The target was the divalent cation tolerance protein from Hyphomicrobiales.

Target sequence: MNDEEAQKRSADGPQETGQLVLLYIPCPGMETAKELAAAAVSERLAACANILPTMVSVYRWQGAIEDEEETVLILKTPPEREADLRRLIEARHPYDVPAILTLAAVRVNTPYLEWAQAETA

Starting antibody Fv, numbered sequentially along each chain: VH: QVQLQQSGAELARPGASVKLSCKASGYTFTDYGLSWVKQRTGQGLEWIGENILRYDEIYHNEKFRGKATLTADKSSSTAYVQLSSLTSEDSAVYFCARDWSFRVLDYWGQGTLVTVSA VL: DVLMTQTPLSLPVSLGDQASISCRSSQSLGKGRRRYLLEWYLQKPGQSPKLLIYKASRRYSGVPDRFSGSGSGTDFTLKISRVEAEDLGVYYCFQSFQEPPTFGGGTKLEIK

Backbone model:
Amino acid sequence: MNDEEAQKRSADGPQETGQLVLLYIPCPGMETAKELAAAAVSERLAACANILPTMVSVYRWQGAIEDEEETVLILKTPPEREADLRRLIEARHPYDVPAILTLAAVRVNTPYLEWAQAETA
Amino acid sequence: QVQLQQSGAELARPGASVKLSCKASGYTFTDYGLSWVKQRTGQGLEWIGENILRYDEIYHNEKFRGKATLTADKSSSTAYVQLSSLTSEDSAVYFCARDWSFRVLDYWGQGTLVTVSA
Amino acid sequence: DVLMTQTPLSLPVSLGDQASISCRSSQSLGKGRRRYLLEWYLQKPGQSPKLLIYKASRRYSGVPDRFSGSGSGTDFTLKISRVEAEDLGVYYCFQSFQEPPTFGGGTKLEIK
Repeated sequence: MNDEEAQKRSADGPQETGQLVLLYIPCPGMETAKELAAAAVSERLAACANILPTMVSVYRWQGAIEDEEETVLILKTPPEREADLRRLIEARHPYDVPAILTLAAVRVNTPYLEWAQAETA
Repeated sequence: QVQLQQSGAELARPGASVKLSCKASGYTFTDYGLSWVKQRTGQGLEWIGENILRYDEIYHNEKFRGKATLTADKSSSTAYVQLSSLTSEDSAVYFCARDWSFRVLDYWGQGTLVTVSA
Repeated sequence: DVLMTQTPLSLPVSLGDQASISCRSSQSLGKGRRRYLLEWYLQKPGQSPKLLIYKASRRYSGVPDRFSGSGSGTDFTLKISRVEAEDLGVYYCFQSFQEPPTFGGGTKLEIK
């Protein structure tokens, strides 16, 4: 990214300095999702957790295509907390190889971002 | 450092109830589940259940439904198991254990001996 | 309930020996990324159990590297490369893949 591109992006969104990220985490069920959510929020590593009770996951296992229902955990946190939050999830998640995908919010409304930053300070 | 300090030995009569305690220190009590485990001579270890402390949600081994009631006092970081309608089958050592990663019990209390005799 | 069968029930050893303890489950302890939900604990005489291995093969913090876990599906093994006096006691496997979580019957590691 050159200086002109950086300047154009800065001019388009000068209030985007404090970014928020989302961690997308499939879980085997509601108990896991709730326990991970509670730990993350209690330790101030996430401002908020959203739990989507059901999704269908389709994957290959031992040569066959399997499906099963999972629960989706989404954790919202400032980028500076992401590494510690990821470590918490990796340590406590019951899967051997959990999917933990970090997604960057392009924009966040300022009052919500300020609240999220305060809850993770 | 993490510690789980359990209450002292109990001597009880058949039909009575006892309430055992487990006081946690060195970590945030509500961030982890707390399991209870029974050890009777010759039977090895049996998982009784777990209190998901943040939500006060109880998960039981069906064998202990109605026998064991799990509660907690968050203000004192203390978990409890109440054993009701005691029989000689309930004589055992009872452990509390912290659930670190979904039924992975990384820290255990010292155990409480319960003896039920006429 | 998932039945956990440990062999042998008693394992006499001399200090410095290798030791191998088997745990077999009545059904698989894993599917896809959810695997393998099997732990190993050591209970020394007069003490509470101590966590050694989780997820079949991962050593808990502070556990000496002479302990190793392996296995998949229904067959799991705990190995001790060189038995020390502090390793004596009863070893239990434990599964949490299916409710309720269940322990194996134990394997006593003792001196010949």

Binding was never measured; every structure and outcome here was a computed prediction.

## Variant 1

We began with heavy p.Phe102Leu, replacing a ring that lay against target Glu31, Thr32, Glu35, Leu36, Arg92 and Pro94. The leucine form was predicted to perform better than the starting design and became the reference, the design to build on. Leucine kept only Pro94, so contacts alone did not explain the gain; perhaps the ring had been crowded.

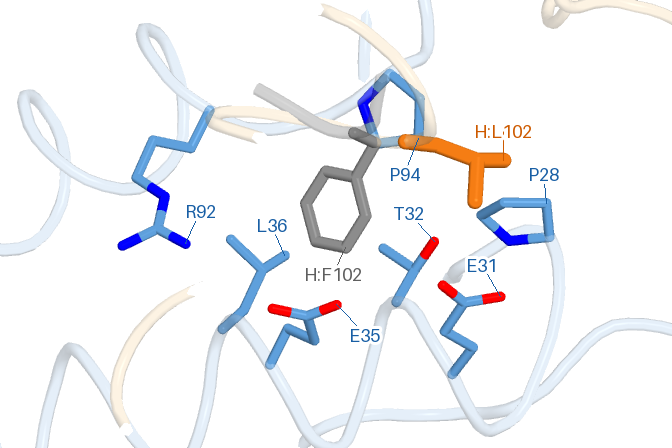
Heavy p.Phe102Leu, old side chain gray and new orange, with target Glu31, Glu35, Arg92 and Pro94 in blue. Here and below, any dashes link polar atoms that lie close in one sampled model; a bond that most other predictions lack is treated as absent in the text.

## Variant 2

Next came heavy p.Ile52Leu/p.Ser101Ile. The isoleucine had touched target Glu31 and Glu35, and the serine had hydrogen-bonded to the backbone of target Arg92. Calculations indicated that the pair favored complex formation, and both were kept. Heavy Leu52 retained the same partners, while heavy Ile101 rested on target Arg92 and Pro94. Nonpolar packing may have outweighed the lost bond.

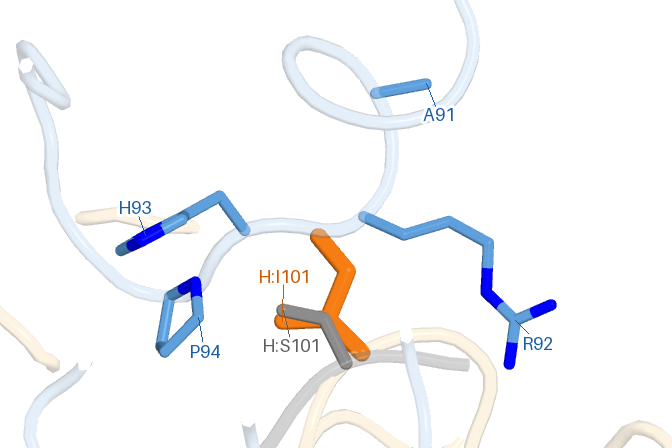
Heavy p.Ser101Ile beside target Arg92 and Pro94.

## Variant 3

Heavy p.Leu52Asn/p.Glu57Leu changed that leucine and a glutamate salt-bridged to target Lys34. Predicted affinity fell sharply, and the reference stood. No reliable pose emerged, so we could only suspect the loss of packing, charge pairing or both.

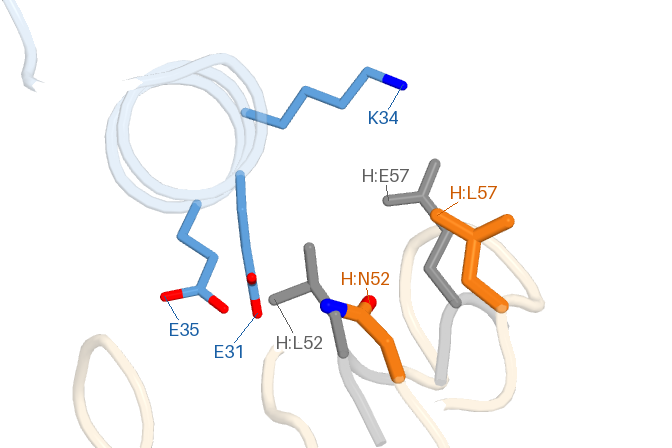
Heavy p.Leu52Asn/p.Glu57Leu with target Glu31, Lys34 and Glu35.

## Variant 4

In heavy p.Arg54Phe/light p.Gly32Lys, the arginine had rested on target Ala38, and the glycine had grazed target Tyr59 and Trp61. This form outperformed the reference in the model and replaced it. Phenylalanine stayed on Ala38, while lysine reached Tyr59 and salt-bridged to target Glu66 and Glu68. Either the nonpolar match or the charge pairing could have helped.

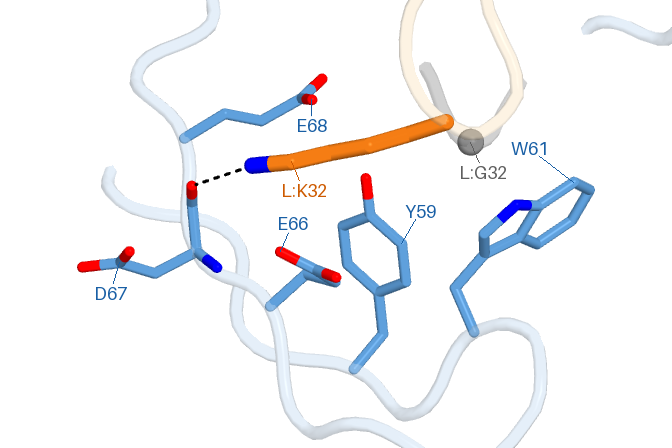
Light p.Gly32Lys near target Tyr59, Glu66 and Glu68.

## Variant 5

Heavy p.Phe54Gly then removed the ring from target Ala38. By our calculations, this disfavored complex formation, so phenylalanine stayed. Glycine made no lasting contact, suggesting that this spot on the target helix rewarded nonpolar cover.

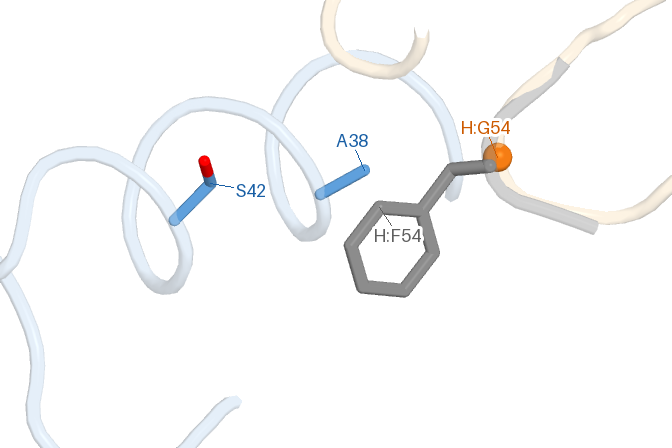
Heavy p.Phe54Gly opposite target Ala38 and Ser42.

## Variant 6

Heavy p.Tyr59Met/light p.Lys32Tyr replaced a tyrosine touching target Glu31 and the lysine paired with target Glu66 and Glu68. Expected affinity was greatly reduced, and both mutations were dropped. The binder could not be placed with confidence; losing the salt bridges was one possible cause.

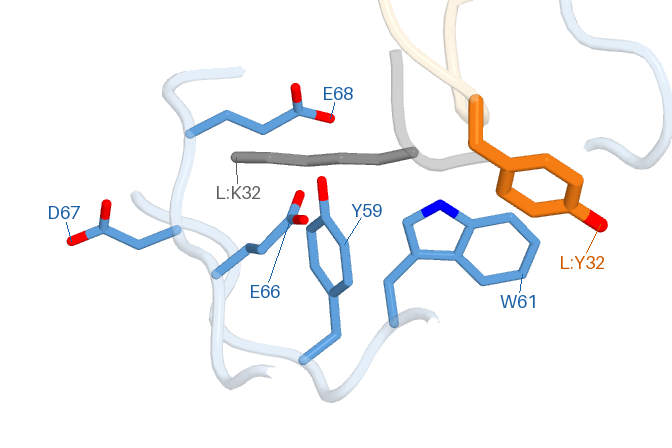
Light p.Lys32Tyr with target Tyr59, Glu66 and Glu68.

## Variant 7

With heavy p.Leu52Ala/light p.Arg34Phe, we came to side chains touching target Glu35 and Tyr95, respectively. This form was predicted to perform far worse than the reference and was discarded. Alanine lost steady contact, phenylalanine settled on target Pro28 and Pro94, and heavy Asp31 and Tyr32 lost contacts with target Arg92. Either mutation might have loosened the fit.

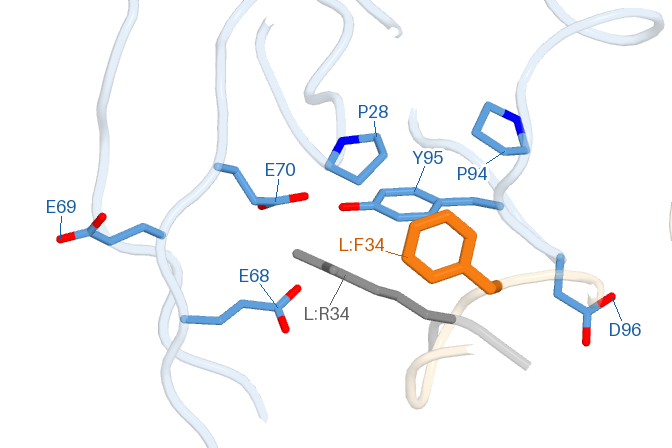
Light p.Arg34Phe among target Pro28, Pro94 and Tyr95.

## Variant 8

Heavy p.Leu52Phe/p.Glu57Asp enlarged the residue on target Glu35 and shortened the one paired with target Lys34. Calculations indicated that this strongly disfavored the complex, and neither was kept. Yet the salt bridge survived, and the ring reached target Glu35 and Ala38. Strain was possible, but the contacts offered no clear explanation.

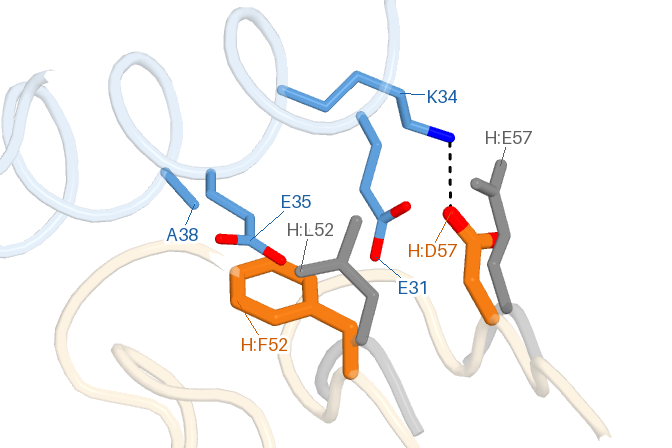
Heavy p.Leu52Phe/p.Glu57Asp beside target Lys34, Glu35 and Ala38.

## Variant 9

Then came heavy p.Trp100Arg/p.Ile101Phe with light p.Lys55Trp. Both heavy residues had touched target Arg92, and the lysine had bonded to the backbone of target His93 and Tyr95. Computed affinity dropped steeply, leaving the reference unchanged. The pose shifted, the new rings both met Arg92, and the new arginine sat near its positive charge. Repulsion, bulk and the lysine's lost bonds may all have contributed.

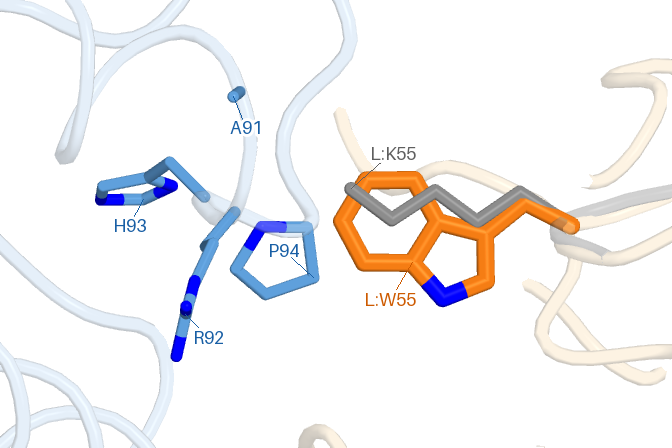
Light p.Lys55Trp with target Arg92, His93 and Pro94, the old binder laid onto the new pose.

## Variant 10

In heavy p.Asp31Ala/light p.Arg33Pro, the aspartate had bonded to target Ser42 while lying near target Glu43, and the arginine had touched target Trp61. The modelled form performed better and became the reference. Alanine nestled against Glu43, heavy Thr30 took over bonding to Ser42, and proline met target Tyr59 and Trp61. Relief of repulsion between the acids was plausible, though proline could have shared the credit.

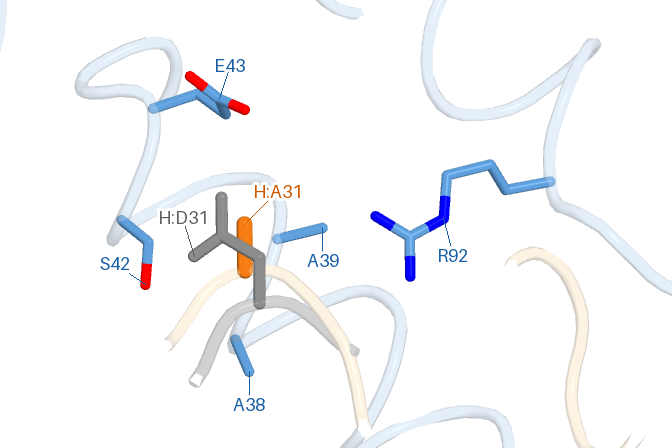
Heavy p.Asp31Ala near target Ser42, Glu43 and Arg92.

## Variant 11

Heavy p.Phe54Leu altered the ring now covering target Ala38 and Val41. It was calculated to be roughly neutral toward complex formation, and phenylalanine remained. Leucine touched only Ala38, so nonpolar cover there apparently sufficed.

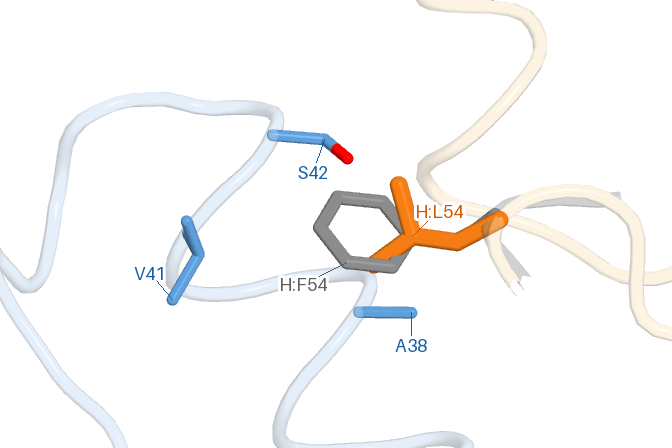
Heavy p.Phe54Leu opposite target Ala38 and Val41.

## Variant 12

Light p.Pro33Tyr/p.Arg34His replaced the proline on target Tyr59 and Trp61 and an arginine by then salt-bridged to target Glu68. Predicted affinity was essentially unchanged, and the reference stood. Tyrosine met the same rings and histidine hydrogen-bonded to Glu68, probably making this an even exchange.

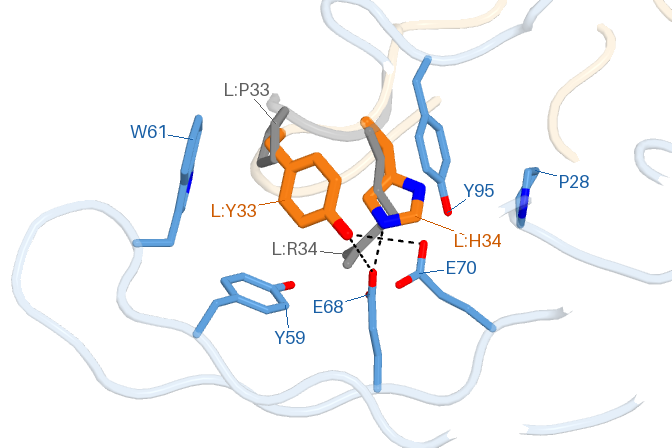
Light p.Pro33Tyr/p.Arg34His with target Tyr59, Trp61, Glu68 and Tyr95.

## Variant 13

Heavy p.Thr28Tyr/p.Ala31Trp/p.Tyr55Asp changed two small residues contacting target Glu43 and a tyrosine lying along target Lys34 and Ala38. This form fared far worse in the prediction and was set aside. Without a trustworthy pose, crowding by the new rings and loss of the tyrosine's contacts remained guesses.

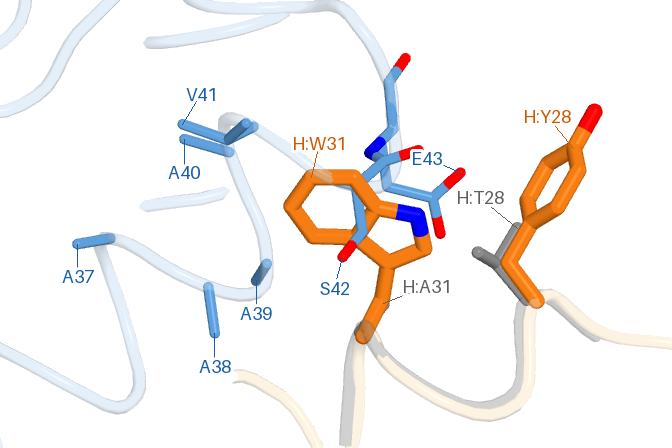
Heavy p.Thr28Tyr/p.Ala31Trp laid onto the earlier pose, near target Ala39, Ser42 and Glu43.

## Variant 14

In heavy p.Leu102Asp/light p.Lys31Glu, the leucine had leaned on target Glu31 and Glu35, while the lysine had only brushed target Glu66. Calculations indicated little effect on complex formation, and neither was adopted. The new glutamate made no stable contact. Aspartate kept a backbone bond to Glu35 and added a hydrogen bond to target Thr32, perhaps offsetting repulsion from Glu35.

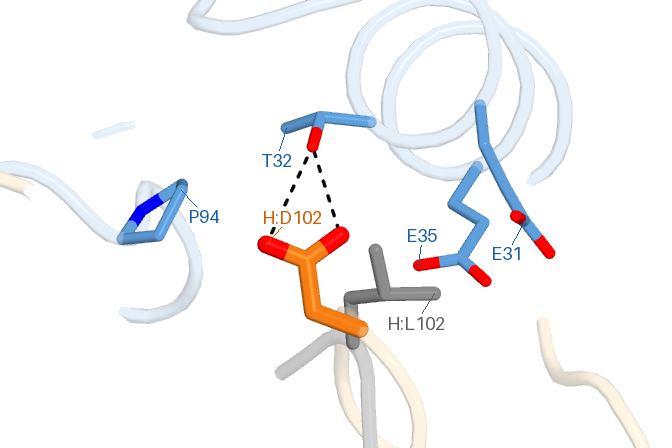
Heavy p.Leu102Asp beside target Glu31, Thr32 and Glu35.

## Variant 15

Heavy p.Trp100Leu came with light p.Arg35Leu/p.Tyr36Arg. The tryptophan had touched target Arg92, the arginine target Pro94 and Tyr95, and the tyrosine no target residue consistently. Expected affinity improved, making this the reference. Heavy Leu100 preserved the Arg92 contacts, light Leu35 added target Pro28, and light Arg36 salt-bridged to target Asp96. Leucine among prolines and a base beside an acid both made chemical sense, but their contributions were not separated.

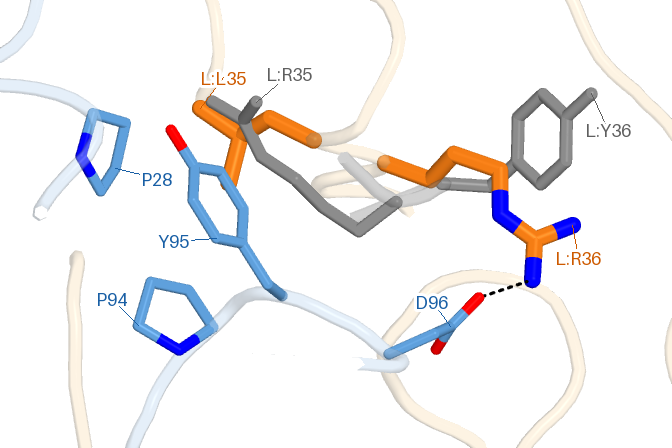
Light p.Arg35Leu/p.Tyr36Arg with target Pro28, Pro94, Tyr95 and Asp96.

## Variant 16

Light p.Arg34Asp reversed the charge of a residue now paired with target Glu70 and touching target Tyr59, Trp61 and Tyr95. This form was predicted to perform on a par with the reference, which stayed. Aspartate bonded to the backbone of target Asp96 and Val97, possibly compensating for the lost bridge.

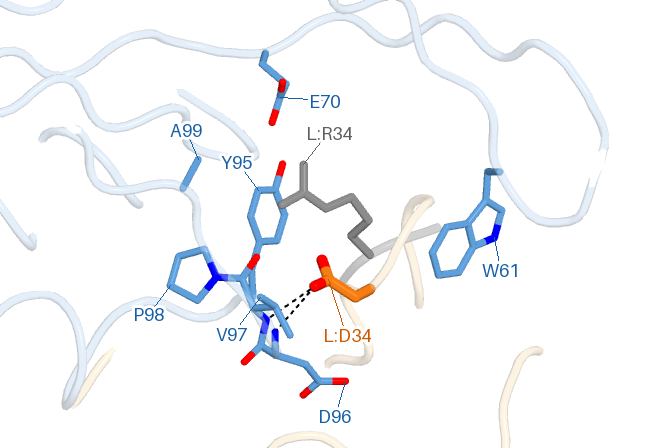
Light p.Arg34Asp near target Glu70, Tyr95, Asp96 and Val97.

## Variant 17

Heavy p.Phe54Arg restored the starting residue where the ring covered target Ala38 and Val41. Our calculations indicated that this strongly disfavored the complex, and it was rejected. Arginine touched only Ala38, and heavy Thr28 and Thr30 lost contacts around target Ser42. Together with the glycine and leucine variants, this suggested a need for a sizeable nonpolar side chain.

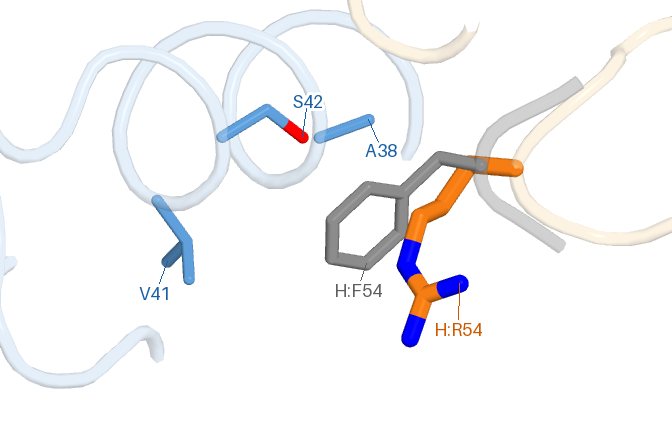
Heavy p.Phe54Arg opposite target Ala38, Val41 and Ser42.

## What the predictions favored

Variant 15 was the best overall, with a confidently modelled interface and a predicted performance far above the start. It carried heavy p.Asp31Ala/p.Ile52Leu/p.Arg54Phe/p.Trp100Leu/p.Ser101Ile/p.Phe102Leu and light p.Gly32Lys/p.Arg33Pro/p.Arg35Leu/p.Tyr36Arg.

Final sequence: VH: QVQLQQSGAELARPGASVKLSCKASGYTFTAYGLSWVKQRTGQGLEWIGENLLFYDEIYHNEKFRGKATLTADKSSSTAYVQLSSLTSEDSAVYFCARDLILRVLDYWGQGTLVTVSA VL: DVLMTQTPLSLPVSLGDQASISCRSSQSLGKKPRLRLLEWYLQKPGQSPKLLIYKASRRYSGVPDRFSGSGSGTDFTLKISRVEAEDLGVYYCFQSFQEPPTFGGGTKLEIK

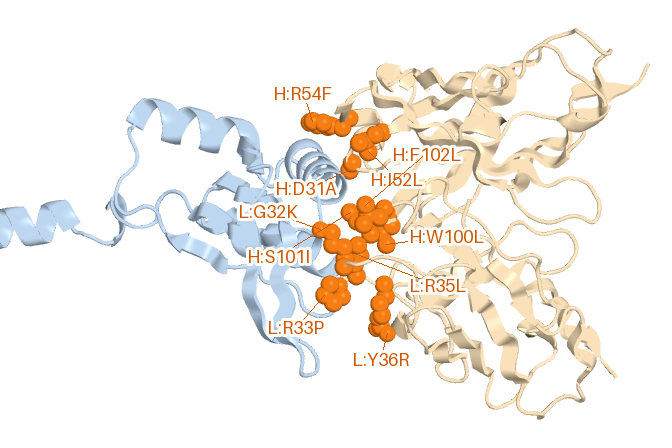
The final complex, target pale blue and binder pale orange, with side chains that differ from the start as orange spheres.

Along the target's helices, the predictions favored nonpolar packing. The clearest cases were phenylalanine or leucine at heavy 54, over target Ala38, and leucine rather than phenylalanine at heavy 102. Combined mutations also supported a small neutral residue at heavy 31 and aliphatic ones at heavy 52, 100 and 101, around target Glu35 and Arg92. Heavy Tyr55 and Glu57 held target Lys34.

On the light chain, the favored design offered Lys32 and Lys55 to the target backbone, Leu35 to the target's prolines and Arg36 to target Asp96. Light 33 and 34 were more forgiving.

The predictions argued against glycine or arginine at heavy 54. Less certainly, because the mutations came in groups, they discouraged alanine, asparagine or phenylalanine at heavy 52, a positive charge beside target Arg92, and bulky rings at heavy 28 and 31 or in place of those light-chain lysines.